Editing a nanobody against 6-carboxy-5,6,7,8-tetrahydropterin synthase

The target, 6-carboxy-5,6,7,8-tetrahydropterin synthase: MYELEKIFHFEAAHSLKHHDGKCQNIHGHSYVLHVVIRSKDLQTSGPKVNMIMDFQDVNNIVKPMIQKYLDHHFLNETLQSDSTTVEFVCKWIFDYLDPLIAGLYAITLYETASAKATYIRH

The starting nanobody, numbered sequentially along its chain: QLQLVESGGGLVQAGGSMRLSCAASGSIIRALMGWHRQAPGKQRELVAAIVNESTEYDDSVKGRFTISRDNTKNTVYLQMNSLKVEDTAVYYCARLEFGRSEGKEYWGQGTQVTVSS

This is the structural model for those sequences.
Amino acid sequence: MYELEKIFHFEAAHSLKHHDGKCQNIHGHSYVLHVVIRSKDLQTSGPKVNMIMDFQDVNNIVKPMIQKYLDHHFLNETLQSDSTTVEFVCKWIFDYLDPLIAGLYAITLYETASAKATYIRH
Amino acid sequence: QLQLVESGGGLVQAGGSMRLSCAASGSIIRALMGWHRQAPGKQRELVAAIVNESTEYDDSVKGRFTISRDNTKNTVYLQMNSLKVEDTAVYYCARLEFGRSEGKEYWGQGTQVTVSS
């Protein structure tokens, strides 16, 4: 079993409209996104032999999603939720990428250096 | 050192309109910019924020206020329509930075908005 991981960064603003503390107000984070792919097999021929997936192909799928929905957006609007917790955003990313990336296993999203959520297949 | 200067405040009758401007001494592209207000005896509160093409508003002003920006002039605007006496406050322009390492907020001096009945 092989595992591939690609790390991305984006900055976004949001609020947790139902929260009873400071997170009810609009604020920003520098997020760190880990995209984890698993496969039993490597490609057997061609220009990408011995890869699960070329990192540039991962970039070409993930970066447009980040640009359109996440980076420098208000997540409440782009993700259509009043409660854009790190868990919610993490699952949203997984659900978006799942039909696009064969073998997508997990999404980890850091909201701060010390706080993350992970959504795992199955 | 970024500087923010608000202008456009003054006296207006209830139901009236006013536009505030915030001139930045540097680029505001990709910055999280906002308008806050502080009424007498109250804490400062967020009114509206803008980043890139995305905007958000406090529920009390949604539908009446519009935040916008002109990146070529490094200026952020707050168009205030259907003004109420409750909108009377000092209005502050702010730039908040994303990320842990930048840490600093920049605030303007404020401009007074007074809504008379």

All structures and outcomes here are computed, not measured, with changes in binding reflecting how a model scores each predicted interface.

With the starting nanobody as the reference, what happens when it receives glutamate in place of both Arg30 and Phe98, tyrosine in place of Ser54 and serine in place of Arg100?

Prediction: The design ranks far worse and has no reliable pose. In the reference, Arg30 in CDR1 forms a salt bridge with target Asp71, and Phe98 in CDR3 rests against target Glu11, Ala12, Ala13, Gly28 and His72. Both new glutamates could face acidic neighbours, though no single edit can be blamed.

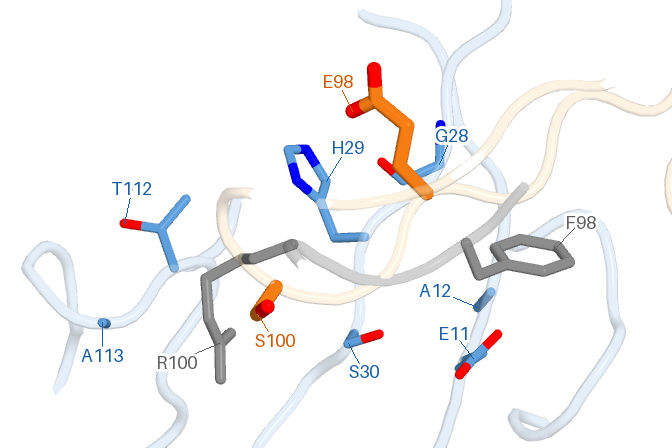
Glutamate in place of Phe98 and serine in place of Arg100 near target Glu11, Gly28 and Ala113, with old side chains gray, new ones orange and target residues blue. Dashes in these pictures mark polar contacts in a single prediction; the text follows the consensus of the predictions, so the two can differ.

How does the binder fare with valine in place of Ile50, tyrosine in place of Val51, threonine in place of Phe98 and histidine in place of Gly99?

Prediction: Predicted affinity is much lower, and the binder cannot be placed with confidence. Val51 in CDR2 normally fits against target His72, His73 and Phe74. Tyrosine may crowd that spot, while threonine lacks the broad surface of binder Phe98.

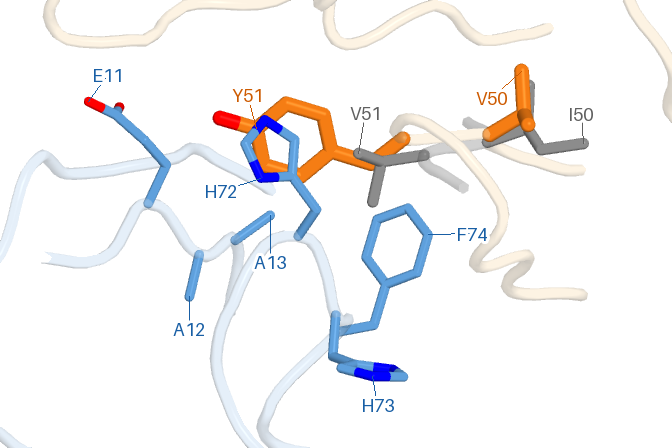
Tyrosine in place of Val51 and valine in place of Ile50, near target His72, His73 and Phe74.

What about histidine in place of Arg30, threonine in place of Leu32, isoleucine in place of Val51 and arginine in place of Glu56?

Prediction: This design is inferior by the score, and its pose is uncertain. The edits remove the binder's salt-bridge partners for target Asp71 and Lys17, and put a smaller, polar residue where Leu32 covers target Ala13 and Phe74. Any of these could contribute.

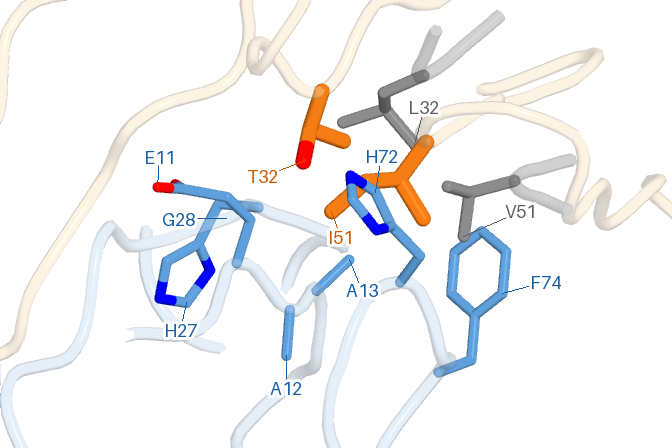
Isoleucine in place of Val51 and threonine in place of Leu32, near target Ala13, His72 and Phe74.

What does methionine in place of Val51 do alone?

Prediction: The rank is about the same. Methionine keeps valine's contacts with target His72, His73 and Phe74 and also reaches Ala12 and Ala13, while CDR3 gains backbone hydrogen bonds. A flexible hydrophobic residue seems to fit here, but the added contacts bring no clear benefit, so valine stays.

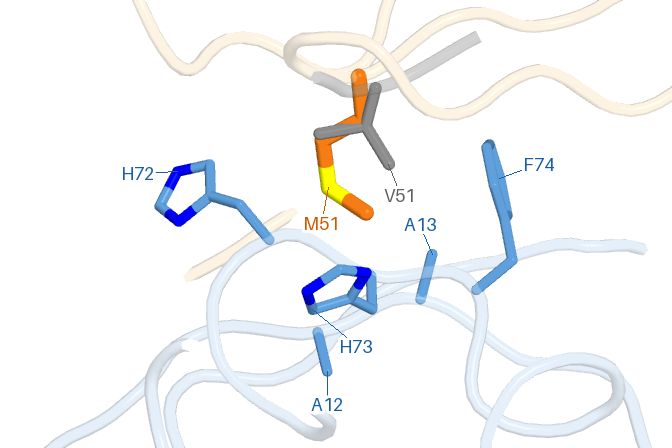
Methionine in place of Val51, beside target Ala12, Ala13 and His72 through Phe74.

What follows from phenylalanine in place of Leu96, in CDR3?

Prediction: Predicted affinity is higher, and this design becomes the reference. Leucine has no consistent target contact, whereas the ring lies against target Ile26, probably because it is large enough to reach that hydrophobic side chain. Elsewhere, binder Leu32 meets target His27, and binder Glu102 forms a salt bridge with target Lys22.

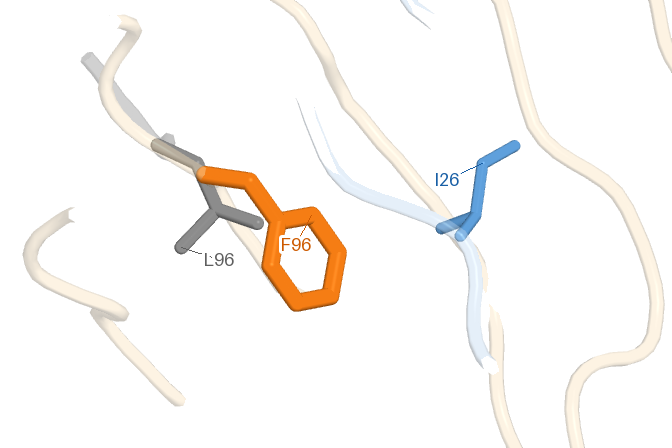
Phenylalanine in place of Leu96, beside target Ile26.

How does histidine in place of Arg100, in the same loop, compare?

Prediction: Predicted affinity is essentially unchanged, and the edit is not kept. Arginine touches target Ser30 and Ala113, with a backbone hydrogen bond to the latter. Histidine makes no lasting contact, and the bridge to target Lys22 disappears too, suggesting that these interactions are dispensable.

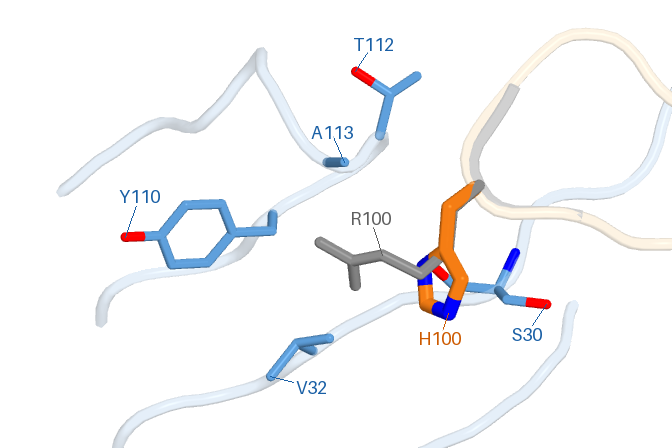
Histidine in place of Arg100, with target Ser30, Thr112 and Ala113.

What if the binder has serine in place of Ala49 and tyrosine in place of Phe98?

Prediction: It ranks far worse, with no dependable pose. Ala49 in CDR2 sits against target Ile26 and Phe74, and binder Phe98 against target Glu11, Ala12, Gly28, His29 and His72. Each edit adds a hydroxyl that may lack room or a hydrogen-bond partner, but their effects cannot be separated.

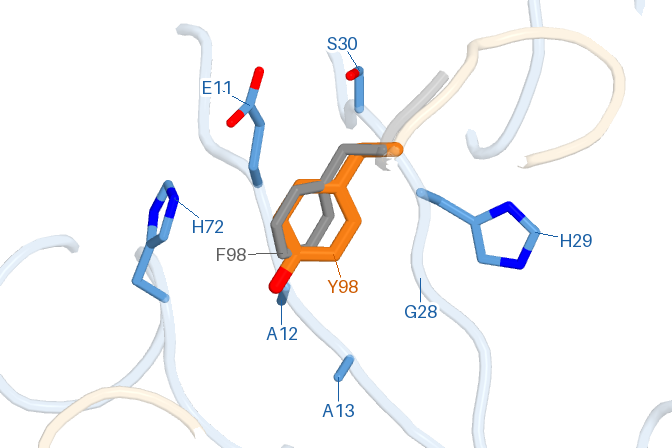
Tyrosine in place of Phe98, near target Glu11, Ala12, Gly28, His29 and His72.

What happens with just leucine in place of Phe98?

Prediction: Predicted affinity is lower. Leucine still touches target Glu11 and Gly28 but loses Ala12, His29 and His72, and several contacts elsewhere lapse. Hydrophobicity alone appears insufficient here, as the flat ring covers a surface that the smaller, branched side chain does not.

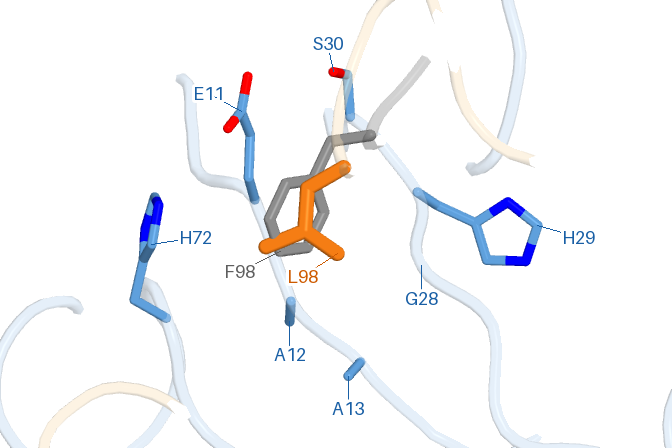
Leucine in place of Phe98, with target Glu11, Ala12, Gly28, His29 and His72.

How does a design rank with serine in place of Arg30 and tryptophan in place of Glu56?

Prediction: It is roughly level with the reference, which stays. Serine gives up the bridge to target Asp71 and only grazes His72. Tryptophan, in CDR2, loses the bridge to target Lys17 but lies against Phe74 and Glu77 without glutamate's repelling charge. Binder Asp59 now pairs with target Lys17, so gains and losses may cancel.

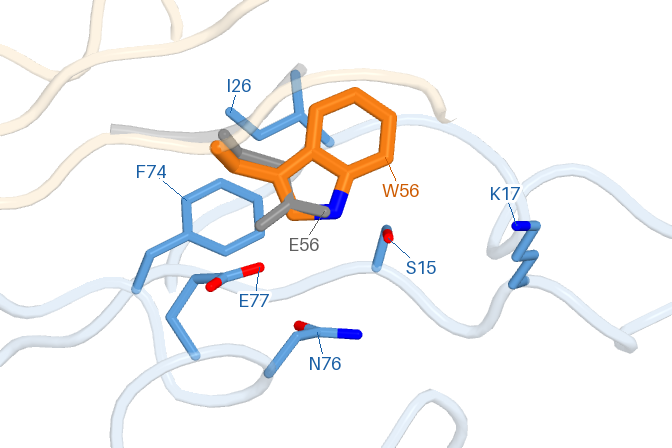
Tryptophan in place of Glu56, near target Lys17, Phe74 and Glu77.

What comes of isoleucine in place of Glu56 together with glutamine in place of Ser101?

Prediction: The pair is superior by the score, and both edits enter the reference. Isoleucine keeps the contact with target Phe74 and removes a negative charge near target Glu77, which may outweigh losing the bridge to Lys17. Binder position 101 has no stable contact before or after, so isoleucine is the likelier cause, though it is not tested alone.

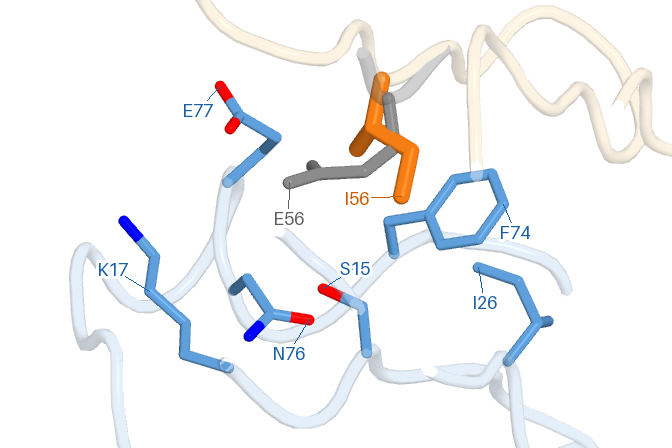
Isoleucine in place of Glu56, near target Lys17, Ile26, Phe74 and Glu77.

What is the effect of lysine in place of Arg30?

Prediction: The rank hardly moves, and the reference stands. Lysine still leans on target His72 but lacks arginine's hydrogen bonds to it and the salt bridge to target Asp71. Those polar contacts apparently add little, perhaps because water competes for them.

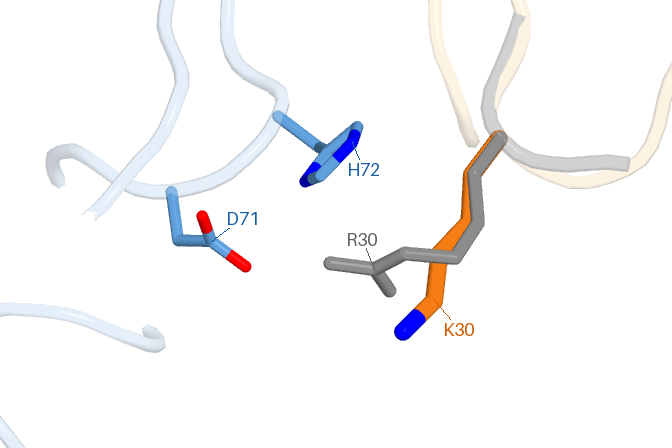
Lysine in place of Arg30, beside target Asp71 and His72.

How does the binder respond to glutamine in place of Val51, tyrosine in place of Ser54, glutamate in place of Phe96 and leucine in place of Arg100?

Prediction: Predicted affinity is far lower, and no trustworthy pose emerges. Polar residues replace the hydrophobic ones through which binder positions 51 and 96 meet target Phe74 and Ile26. Tyrosine may also be too bulky where Ser54 bonds to the backbone of target Phe74. Each edit's share is unknown.

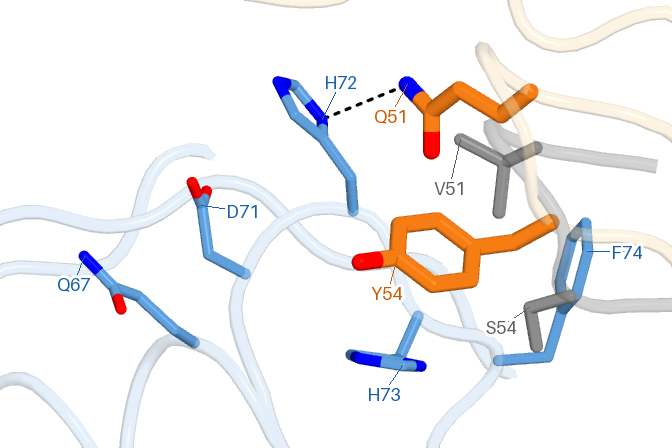
Tyrosine in place of Ser54 and glutamine in place of Val51, near target His72, His73 and Phe74.

What results from lysine in place of both Arg30 and Arg100, glycine in place of Asn52 and methionine in place of Thr55?

Prediction: The design ranks better and becomes the reference with all four edits. Their own contacts do not explain this. Lys30 retains only packing against target His72, Gly52 mostly loses asparagine's contact with that residue, Met55 merely brushes target Phe74, and Lys100 lets go of target Ser30, Thr112 and Ala113. The benefit may be indirect, since binder Leu32 gains contact with target His27, Ser54 with target Phe74, and Glu102 a hydrogen bond to target His29.

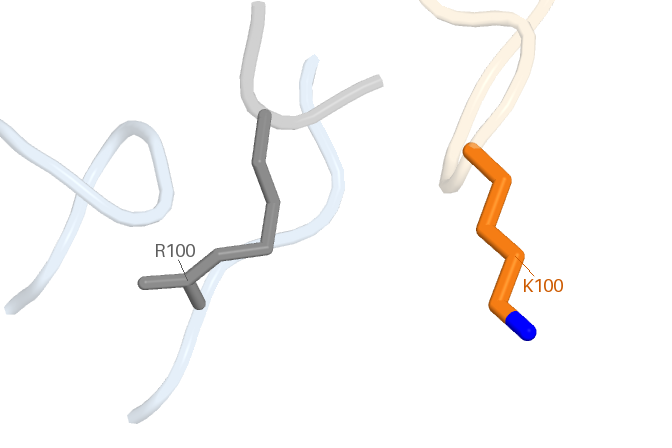
Lysine in place of Arg100, with the old binder laid onto the new pose and no target residue near enough to draw.

What about glutamine in place of Gly52 and leucine in place of Glu102?

Prediction: This pair ranks worse. The pose shifts, with glutamine touching target His72 and leucine touching target His27. Leucine's side chain cannot make glutamate's hydrogen bonds to target His29 and the Ser30 backbone, and binder Gly99 also loses its bond to Ser30. That lost network is a plausible cause, although glutamine may contribute.

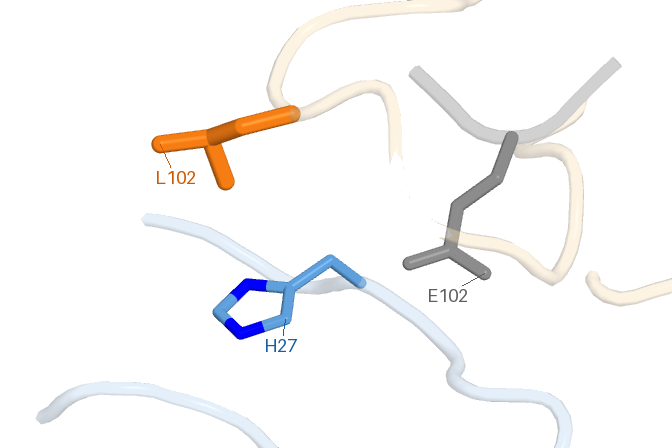
Leucine in place of Glu102 near target His27, with the old binder laid onto the new pose.

How does aspartate in place of Ile56 fare?

Prediction: By the score, it is inferior. In the reference, isoleucine contacts target Ile26, Phe74 and Glu77. Aspartate keeps only the packing against Phe74 and brings a negative charge close to Glu77. As with the earlier glutamate, an acid seems poorly matched to this spot.

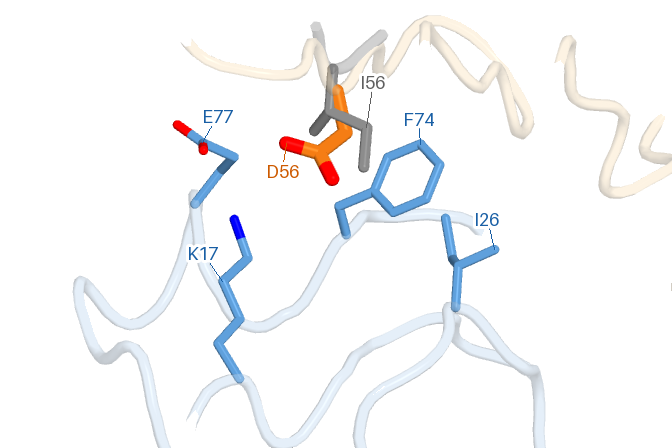
Aspartate in place of Ile56, with target Lys17, Ile26, Phe74 and Glu77.

What happens with alanine in place of Val51 and arginine in place of Glu97?

Prediction: Predicted affinity is much lower. Alanine holds on to target His73 and Phe74 but loses His72, and the pose moves, separating binder Phe98 from target His29. Position 97 in CDR3 only skims target Gly28 with either residue. Reduced packing, the charge reversal or both could be responsible.

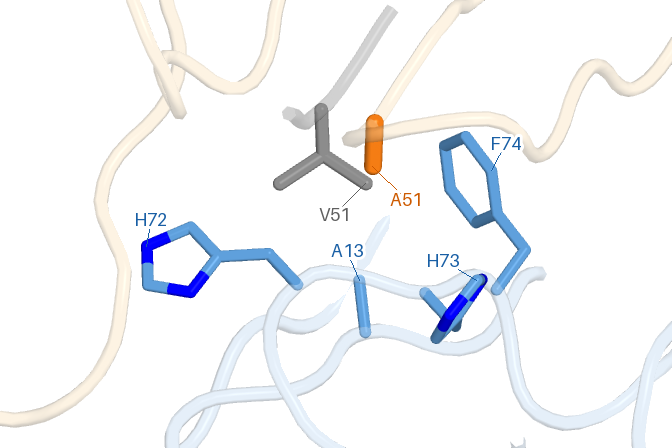
Alanine in place of Val51, near target Ala13, His72, His73 and Phe74.

How does a design compare with isoleucine in place of Ser54 and serine in place of Gly99?

Prediction: It ranks far worse, and its placement is unresolved. In the reference, Ser54 sits against target Phe74 and the Gly99 backbone bonds to target Ser30. Isoleucine may crowd the first site, or serine may disfavor a loop shape that glycine allows.

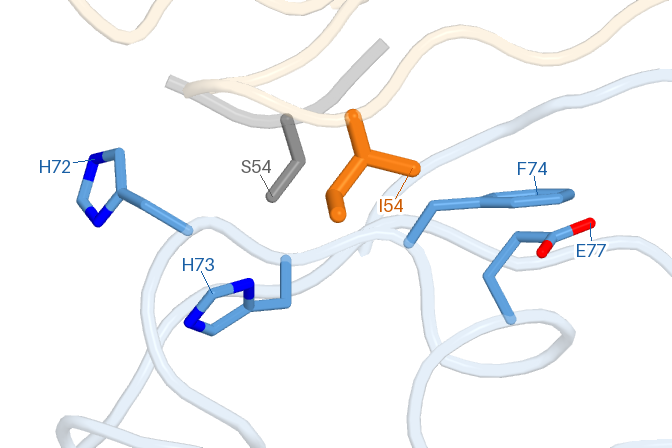
Isoleucine in place of Ser54, near target His72, His73, Phe74 and Glu77.

The best design overall carries Lys30, Gly52, Met55, Ile56, Phe96, Lys100 and Gln101. It ranks far better than the starting nanobody, and its interface is predicted with confidence.

Its sequence: QLQLVESGGGLVQAGGSMRLSCAASGSIIKALMGWHRQAPGKQRELVAAIVGESMIYDDSVKGRFTISRDNTKNTVYLQMNSLKVEDTAVYYCARFEFGKQEGKEYWGQGTQVTVSS

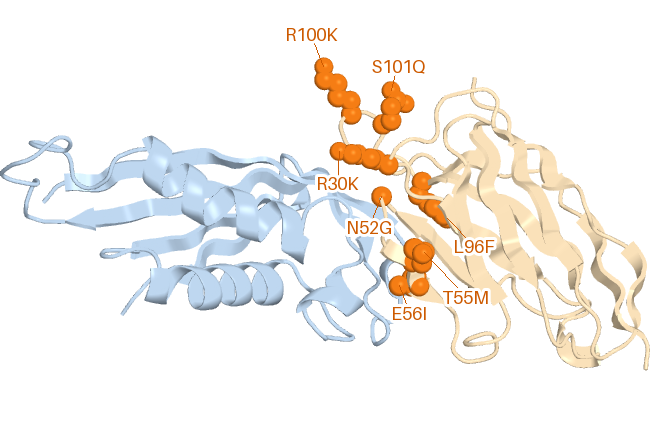
The whole final complex, with the target pale blue, the binder pale orange and side chains that differ from the start as orange spheres.

The predictions favor a binder that covers target Ile26 and Phe74 with hydrophobic side chains, supplied here by Leu32, framework Leu46, Ala49, Val51, Ile56 and Phe96. Single edits support phenylalanine over leucine at binder position 96, and again at 98, where the ring covers target Glu11, Ala12, Gly28 and His29. They also support isoleucine over aspartate at binder position 56, while 51 accepts valine or methionine.

With less certainty, since the edits come in groups, the predictions favor small residues at binder positions 49, 52, 54 and 99, and a hydrogen-bonding glutamate at 102 facing target His29 and Ser30. The binder's arginines at 30 and 100 appear replaceable. What the predictions discourage is an acid near target Glu77, loss of the ring at binder position 98 and, more tentatively, added polar groups in the hydrophobic patch or bulk at binder position 54.